Engineer: How does an antibody grip a site where exposed hydrophobic side chains lie among charged groups and open backbone? The target is a eukaryotic ubiquitin-like domain-containing protein: MFPIFVKTLTGETLTIDVCADYDVEYIKEVIEEKLGIFVEQQRLIWAGREIFYGTICSQNIAKESTLHVIFRFRGGD

The starting Fv is: VH: EVQLVQSGGDLVQPGGSLRLSCAVSGFTFSSSLDTWVRQAPGRGLEWVSLIGSDGSTNYADSVKGRFTISRDNSKNTLYLQMNSLRVEDTAVYYCARLDVDYYTMDRRVYWGQGTLVTVSS VL: DIQMTQSPSALSASVGDRVTITCQASQDVFDLLNWYQQKPGKAPKLLIYDADVLQTGVPSRFSGGGSGTDFTFTISSLQPEDIATYYCHQIWDSPWTFGQGTKVELK

Predicted starting complex, target first:
């Protein structure tokens, strides 16, 4: 198990402990637990690209990697 | 209601220094970020600097090393310390706050009224 | 640095006309693109954030679209109070660059 970091637009940084065989969806689940933002409203960015599936290993996410999360807010009706 | 009230604009000579202030009234939601934007006379908007919720700072290349953004949470006030001023720094300076509310899933941008900085001999 | 290119730089239109402004980023900014309206002597006002989300209190004649590198801003039926300069602004990567602006005038 090793730490990775997820950074928000406003500069918050979350530390998330992962294993190499975890699904990247786990990252979104932890973000939902910590910030209350539904998984479906999250866009996870790694190495300049949005990632949707795969494992920590298959996405080449190493110890202490920094990912970014973008939140898709619903506008007012 | 969040309001941003600016002060500290002045006429200064090249090489001089000036500190801009931006007093914030109201409350921050889940997360916020503060920024400075400037507009030279007759020109477009130019981003100057930001300070994140984590205290991290970023600067435009044109001001890096000369300007310092800071925030005093006890006074709820944002500052821009401007040193080694140049004629091309002449502009109206705006402070702005980006608020994010994770509960309502809303984003707000609040602007100060602007303050003029003139750098001339 | 991410370059933001707006088109056109200026336009003239009549009341009731459809107005379209485009903004192109030199690299992917995802949907982190805002549109601002600025009237002379005033601070900018946020109209649209995240490419297509209308800010609360902004009239529904304003809309935005696009993602990645190509973005559009539309006023479906121009009103006299919409005469202003409009800016796109990316907030993905520092420096948070603005487009050069588009001045909208009455014909």
């Amino acid at each position: 198990m090793f730490p990775i970091f997820v950074k928000t637009l406003t500069g918050e940084t979350l530390t998330i402990d992962v294993c190499a065989d975890y699904d990247v969806e786990y990252i979104k689940e932890v973000i939902e637990e910590k910030l209350g933002i539904f998984v479906e409203q999250q866009r996870l960015i790694w190495a300049g690209r949005e990632i949707f599936y795969g494992t920590i290993c298959s996405q080449n996410i190493a110890k202490e990697s920094t990912l970014h999360v973008i939140f898709r807010f619903r506008g007012g009706d | 209601e969040v309001q941003l009230v600016q002060s500290g604009g002045d006429l200064v000579q090249p090489g001089g220094s000036l500190r801009l202030s931006c007093a914030v009234s109201g409350f921050t939601f889940s997360s916020s970020l503060d920024t400075w934007v400037r507009q030279a006379p007759g020109r477009g908007l130019e981003w100057v600097s930001l300070i994140g919720s984590d205290g991290s700072t970023n600067y435009a290349d044109s001001v890096k090393g000369r300007f310092t953004i800071s925030r005093d949470n006890s006074k709820n006030t944002l500052y821009l310390q401007m040193n080694s001023l140049r004629v091309e720094d002449t502009a109206v300076y705006y402070c702005a706050r980006l608020d994010v509310d994770y509960y309502t899933m809303d984003r707000r941008v609040y602007w100060g009224q602007g303050t003029l900085v003139t750098v001339s001999s | 640095d991410i370059q933001m290119t707006q088109s056109p730089s200026a336009l003239s239109a009549s009341v009731g006309d459809r107005v379209t402004i485009t903004c192109q980023a030199s690299q992917d900014v995802f949907d982190l693109l805002n549109w601002y309206q600025q009237k002379p002597g005033k601070a900018p006002k946020l109209l649209i954030y995240d490419a297509d989300v209308l800010q609360t209190g902004v009239p529904s004649r304003f809309s935005g679209g696009g993602s990645g590198t190509d973005f559009t801003f539309t006023i479906s039926s121009l009103q006299p109070e919409d005469i202003a300069t409009y800016y796109c602004h990316q907030i993905w990567d520092s420096p948070w660059t603005f487009g050069q602006g588009t001045k909208v005038e009455l014909k």

Analyst: It has to cover the greasy surface while giving nearby polar groups partners or access to water. Initially, the light chain covers L9, I45, H68 and I70 and forms salt bridges with R43 and R72. The heavy chain holds the T10 turn and reaches L35, I37, F71 and F73. H: and L: mark the antibody chains, each numbered sequentially, and unprefixed residues are the target's. All structures and outcomes here are computed, and none is confirmed by experiment.

Engineer: H:D101, in CDR-H3, only grazes F73. What does H:D101→G do?

Analyst: The mutant is predicted to bind about as well, so the baseline stays. Glycine makes no steady contact, while H:Y102 gains packing on E12 and H:R107 a hydrogen bond to the F71 backbone. The aspartate seems dispensable.

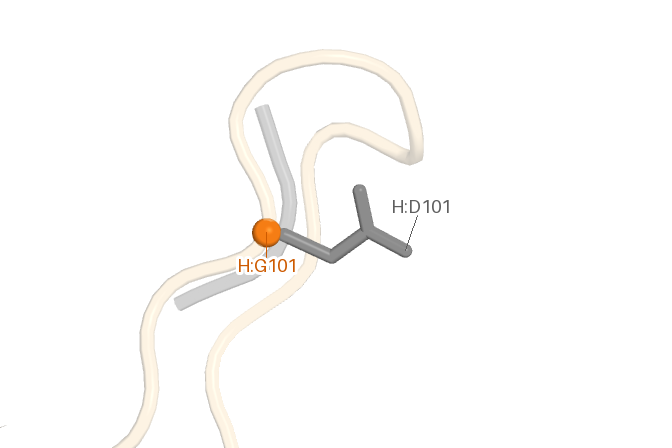
H:D101→G, with no target residue near enough to draw; close-ups show old side chains in gray, new ones in orange and target residues in blue. Only one of the repeated predictions is pictured each time, with dashes for its possible hydrogen bonds; the discussion ignores those that don't recur across predictions.

Engineer: H:L33 in CDR-H1 rests against T10, and L:L54 in CDR-L2 has no steady contact. What about H:L33→M with L:L54→Y?

Analyst: The modelled interface is essentially unchanged, and neither is kept. Methionine still packs on T10, the tyrosine brushes G75 and G76, and L:Y49 meets F73. One flexible hydrophobic chain can apparently stand in for another beside T10.

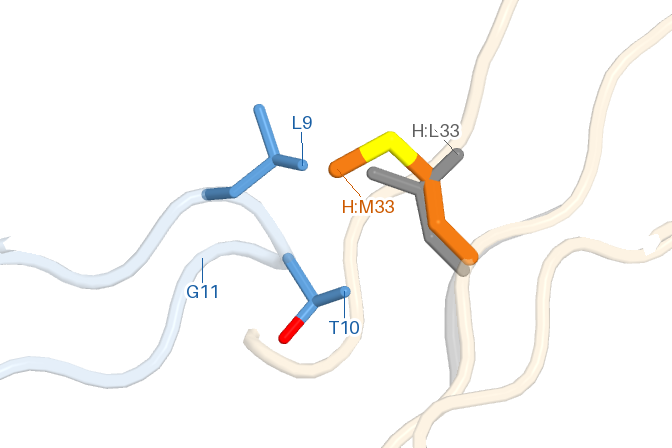
H:L33→M beside L9, T10 and G11.

Engineer: And L:D50→Y, where the CDR-L2 aspartate lightly touches F71 and F73?

Analyst: That is expected to reduce affinity sharply, and it is dropped. The complex has no reliably predicted arrangement, so there are no new contacts to read. An aromatic beside phenylalanines sounds attractive, but the ring may simply lack room.

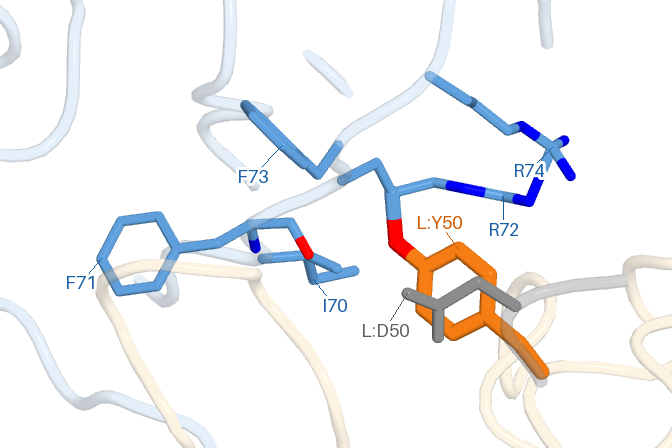
L:D50→Y with target residues I70 through R74.

Engineer: L:I91 in CDR-L3 packs against L9. How does L:I91→L fare?

Analyst: Predicted binding holds level, and isoleucine stays. Leucine only skims L9, while L:Y49 picks up F73. Moving the side-chain branch seems to loosen the local fit at little net cost.

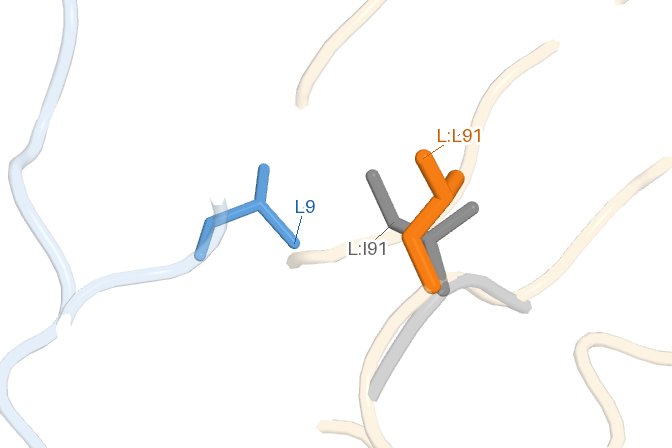
L:I91→L next to L9.

Engineer: H:D106 in CDR-H3 has only a glancing contact with F73. What happens with H:D106→S?

Analyst: The modelled interaction gets stronger, and this becomes the baseline. Serine touches F73 just as lightly, so the contacts don't explain the gain. Possibly a small neutral group is cheaper than a carboxylate to shield from water near that ring.

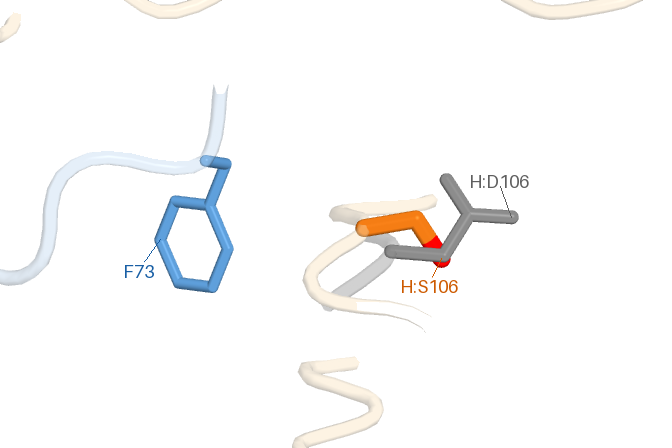
H:D106→S near F73.

Engineer: Its neighbour H:R107 packs on F73. What about H:R107→L?

Analyst: This substitution is expected to enhance affinity and is carried forward. Leucine keeps the F73 contact, and packing is added between H:M105 and F71, L:D50 and F73, and H:S31 and T10. It probably supplies hydrophobic cover without bringing a charge into the cluster.

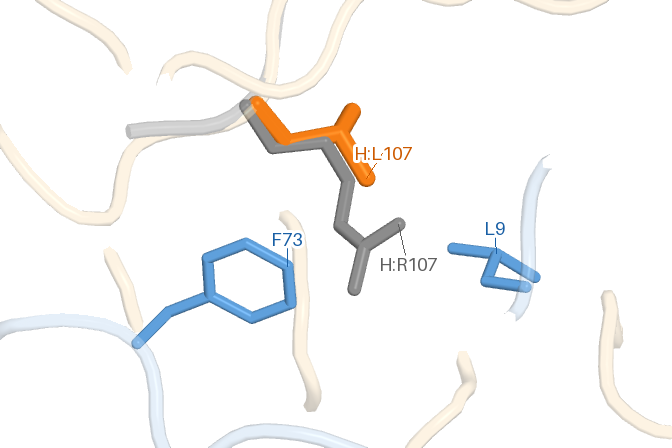
H:R107→L with L9 and F73.

Engineer: Suppose H:L33, against T10, takes the substitution H:L33→R?

Analyst: The mutant is predicted to bind worse, so leucine remains. Arginine packs on T10 and hydrogen-bonds to the L9 backbone, but H:S53 loses a bond to the E12 backbone and L:W96 comes off L9. The long, charged chain seems to disturb more than its new bond repays.

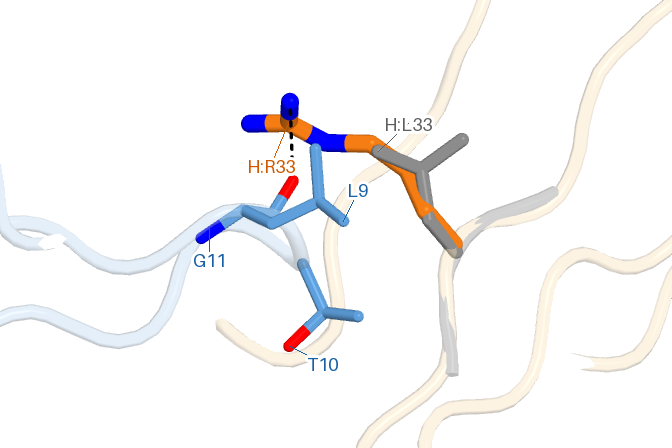
H:L33→R beside L9, T10 and G11.

Engineer: H:S32 in CDR-H1 brushes T10. H:Y102 in CDR-H3 hydrogen-bonds to E12 and packs on E12, L35, I37 and F71. What do H:S32→R and H:Y102→F do together?

Analyst: The modelled interface deteriorates greatly, and both are discarded. Arginine barely reaches T10 and E12, and phenylalanine retains only I37 and F71. The H:S53 bond to E12 and the L:W96 contact with L9 also go. Removing the hydroxyl plausibly unanchors the ring, though the arginine could be responsible too.

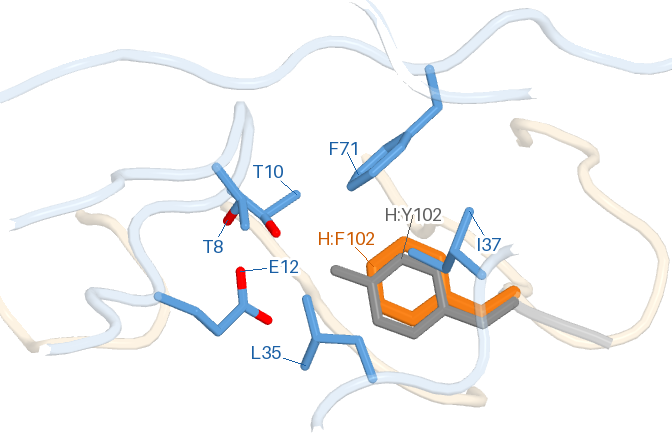
H:Y102→F among T8, T10, E12, L35, I37 and F71.

Engineer: L:F30 in CDR-L1 lies across I45 and I70. What is the effect of L:F30→I?

Analyst: Predicted binding is far worse, so phenylalanine stays. Isoleucine holds I45 but not I70, and L:W92 loses H68. New contacts with G76, from H:S106, L:Y49 and L:T56, don't compensate. Spanning this patch likely takes a broad, flat side chain.

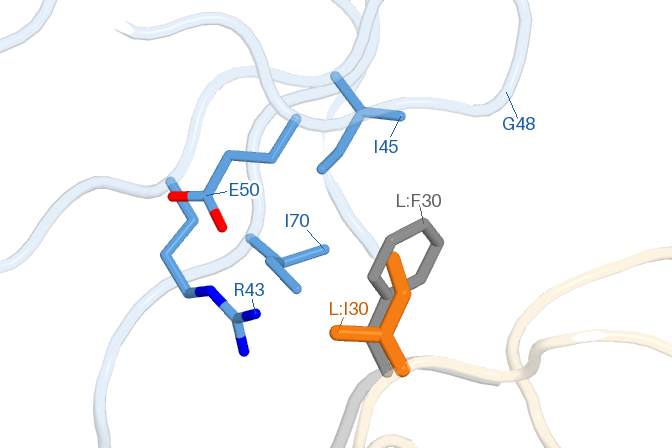
L:F30→I with R43, I45, G48, E50 and I70.

Engineer: What about H:S56→G in CDR-H2, where serine just reaches K7?

Analyst: Expected affinity hardly moves, and the baseline stands. Glycine has no lasting contact, which suggests that this peripheral touch contributes little.

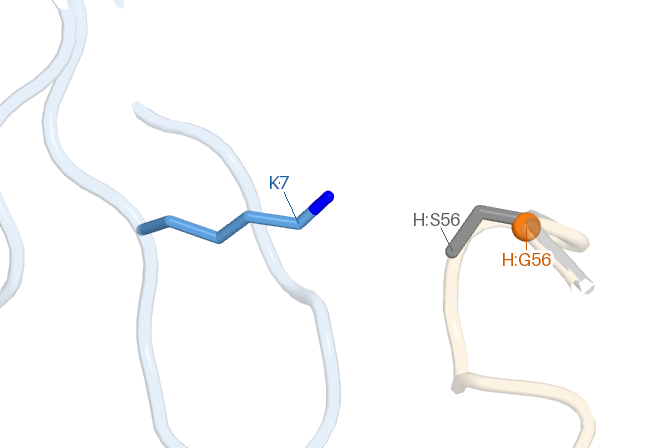
H:S56→G near K7.

Engineer: H:T104 in CDR-H3 grazes R74, and L:D31 in CDR-L1 forms a salt bridge with R43. How do H:T104→R and L:D31→S fare?

Analyst: The pair is predicted to bind better, and both enter the baseline. Arginine lightly touches R74 and D77, while serine hydrogen-bonds to R43. Positive charge may suit the acidic end of the target's tail, and serine may satisfy R43 at a lower desolvation cost. Neither can be credited separately.

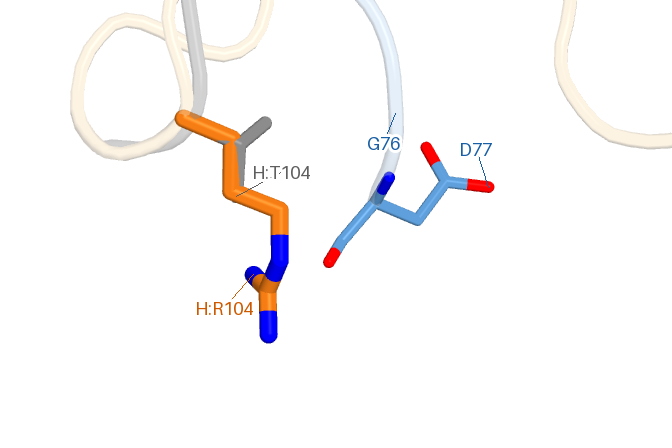
H:T104→R near G76 and D77.

Engineer: H:Y102 still bonds to E12 and packs there and on L35, I37 and F71. What does H:Y102→M do?

Analyst: The modelled interaction gets weaker, and tyrosine is retained. Methionine reaches only I37, and H:M105 loses F73. Hydrophobicity alone seems insufficient where tyrosine offers both a wide ring and a donor for the E12 carboxylate.

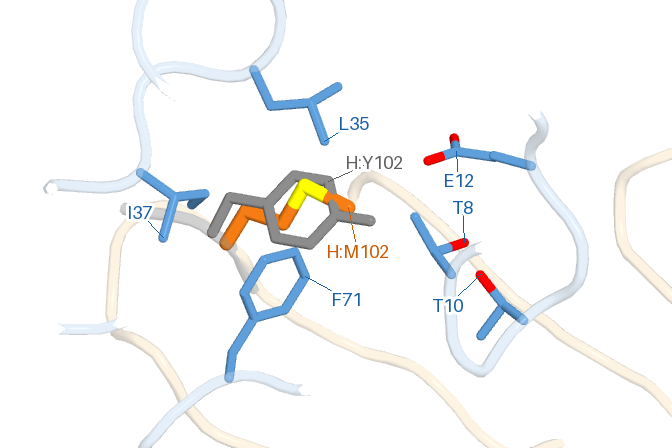
H:Y102→M among T8, T10, E12, L35, I37 and F71.

Engineer: H:L33 packs on T10, which H:G52 in CDR-H2 barely meets. What about H:L33→H plus H:G52→I?

Analyst: A large reduction in affinity is expected, so neither is adopted. Histidine packs on T10 and bonds to the L9 backbone, and isoleucine skims T10 and G11. However, H:S31 loses its hydrogen bond to T10, and H:S53 loses its backbone pairing with T10 and its bond to E12. Either substitution could be crowding the turn away from its partners.

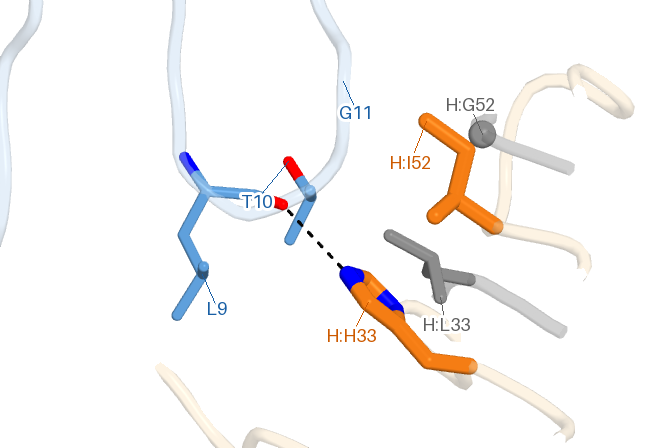
H:L33→H and H:G52→I around L9, T10 and G11.

Engineer: H:V100 in CDR-H3 sits against F73, and L:S31 bonds to R43. What follows from H:V100→Y with L:S31→F?

Analyst: The modelled interface deteriorates, and the baseline is kept. The tyrosine packs on T10 instead of F73, and the phenylalanine trades the R43 bond for I70, F71 and R72. Elsewhere H:Y102 gains F73, L:L32 gains L9 and L:D50 makes a backbone bond with R72. Yet H:S53's bond to E12, H:Y102's packing on it and H:M105's packing on I37 disappear. Together the rings seem to rearrange the fit more than they fill it.

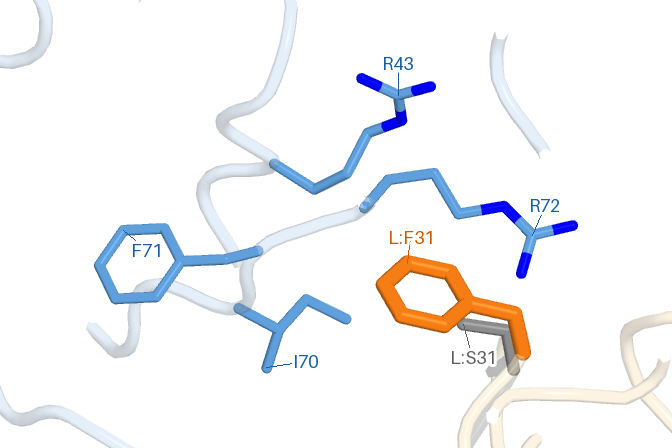
L:S31→F with R43, I70, F71 and R72.

Engineer: And H:L33→W on its own, replacing leucine's contact with T10?

Analyst: It is predicted to bind much worse and is set aside. Tryptophan packs on L9 and T10, and L:L32 gains L9, but E12 loses its hydrogen bonds with H:S53 and H:Y102, along with the latter's packing. The bulky indole probably wedges that polar edge open.

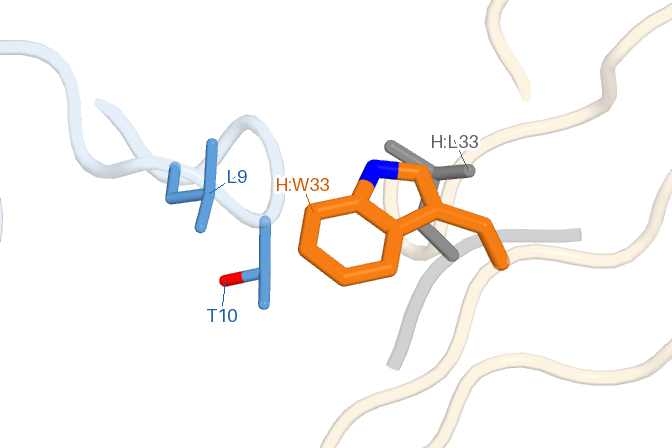
H:L33→W beside L9 and T10.

Engineer: H:S32 lightly touches T10, and H:L107 packs on F73. How about H:S32→N with H:L107→I?

Analyst: The combination is expected to reduce affinity, so it isn't kept. Both new residues have the same partners as the old ones. L:D50 gains a bond to the F73 backbone, while H:Y102 stops packing on E12. These small shifts don't reveal which substitution is costly.

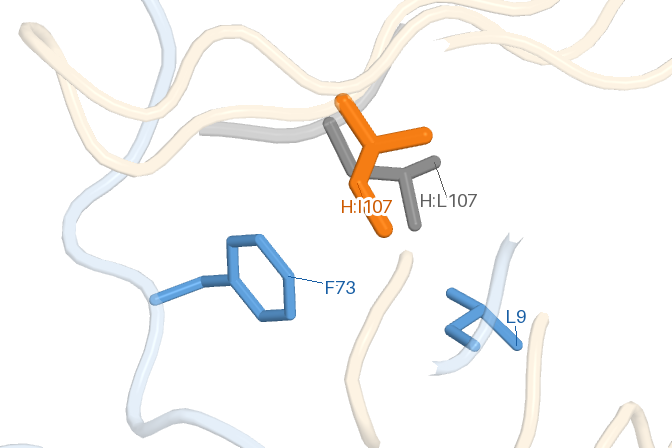
H:L107→I with L9 and F73, in the mutant with H:S32→N.

Engineer: What if H:L107→I, again against F73, comes with L:W92→L? That CDR-L3 tryptophan covers I45, H68 and I70.

Analyst: The modelled interaction is weaker, and the baseline holds. Isoleucine keeps F73 and the L:D50 backbone bond reappears, but L:L92 has no steady contact. Losing the indole's coverage is a plausible cause. Still, both mutants containing H:I107 are predicted to bind worse, so it may contribute.

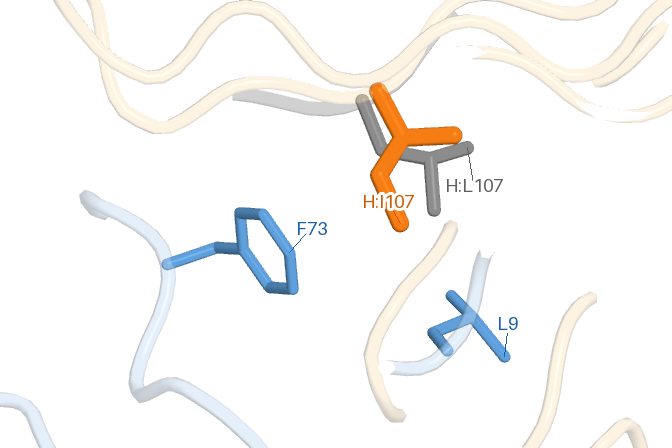
H:L107→I with L9 and F73, in the mutant with L:W92→L.

Engineer: Which design comes out best overall?

Analyst: The one carrying H:T104→R, H:D106→S, H:R107→L and L:D31→S. It is predicted to bind far better than the start, with a confidently modelled interface. Its sequence is: VH: EVQLVQSGGDLVQPGGSLRLSCAVSGFTFSSSLDTWVRQAPGRGLEWVSLIGSDGSTNYADSVKGRFTISRDNSKNTLYLQMNSLRVEDTAVYYCARLDVDYYRMSLRVYWGQGTLVTVSS VL: DIQMTQSPSALSASVGDRVTITCQASQDVFSLLNWYQQKPGKAPKLLIYDADVLQTGVPSRFSGGGSGTDFTFTISSLQPEDIATYYCHQIWDSPWTFGQGTKVELK

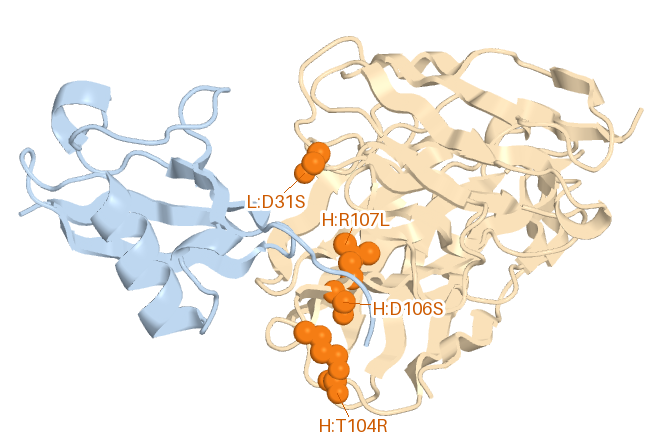
The final complex, with the target pale blue, the binder pale orange and the side chains that differ from the start as orange spheres.

Engineer: So what does this target want from a binder?

Analyst: The predictions favor broad aromatics over I45 and I70, as at L:F30 and probably L:W92, with L:I91 and L:W96 against L9. They favor tyrosine at H:102, linking E12 to L35, I37 and F71. Around F73 they favor aliphatic packing from H:V100, H:M105 and H:L107, with neutral serine at H:106. The tail is also held by a backbone bond from H:M105 to R74 and a salt bridge from H:R108 to D77. Serine at L:31, facing R43, and arginine at H:104 are favored as a pair.

At the T10 turn, they favor a slender, uncharged side chain at H:33, leaving H:S31 and H:S53 free to hydrogen-bond with T10 and E12. They argue against arginine or a bulky ring at H:33, tyrosine at L:50, shrinking the central aromatics, and buying new contacts at the expense of that hydrogen-bond network.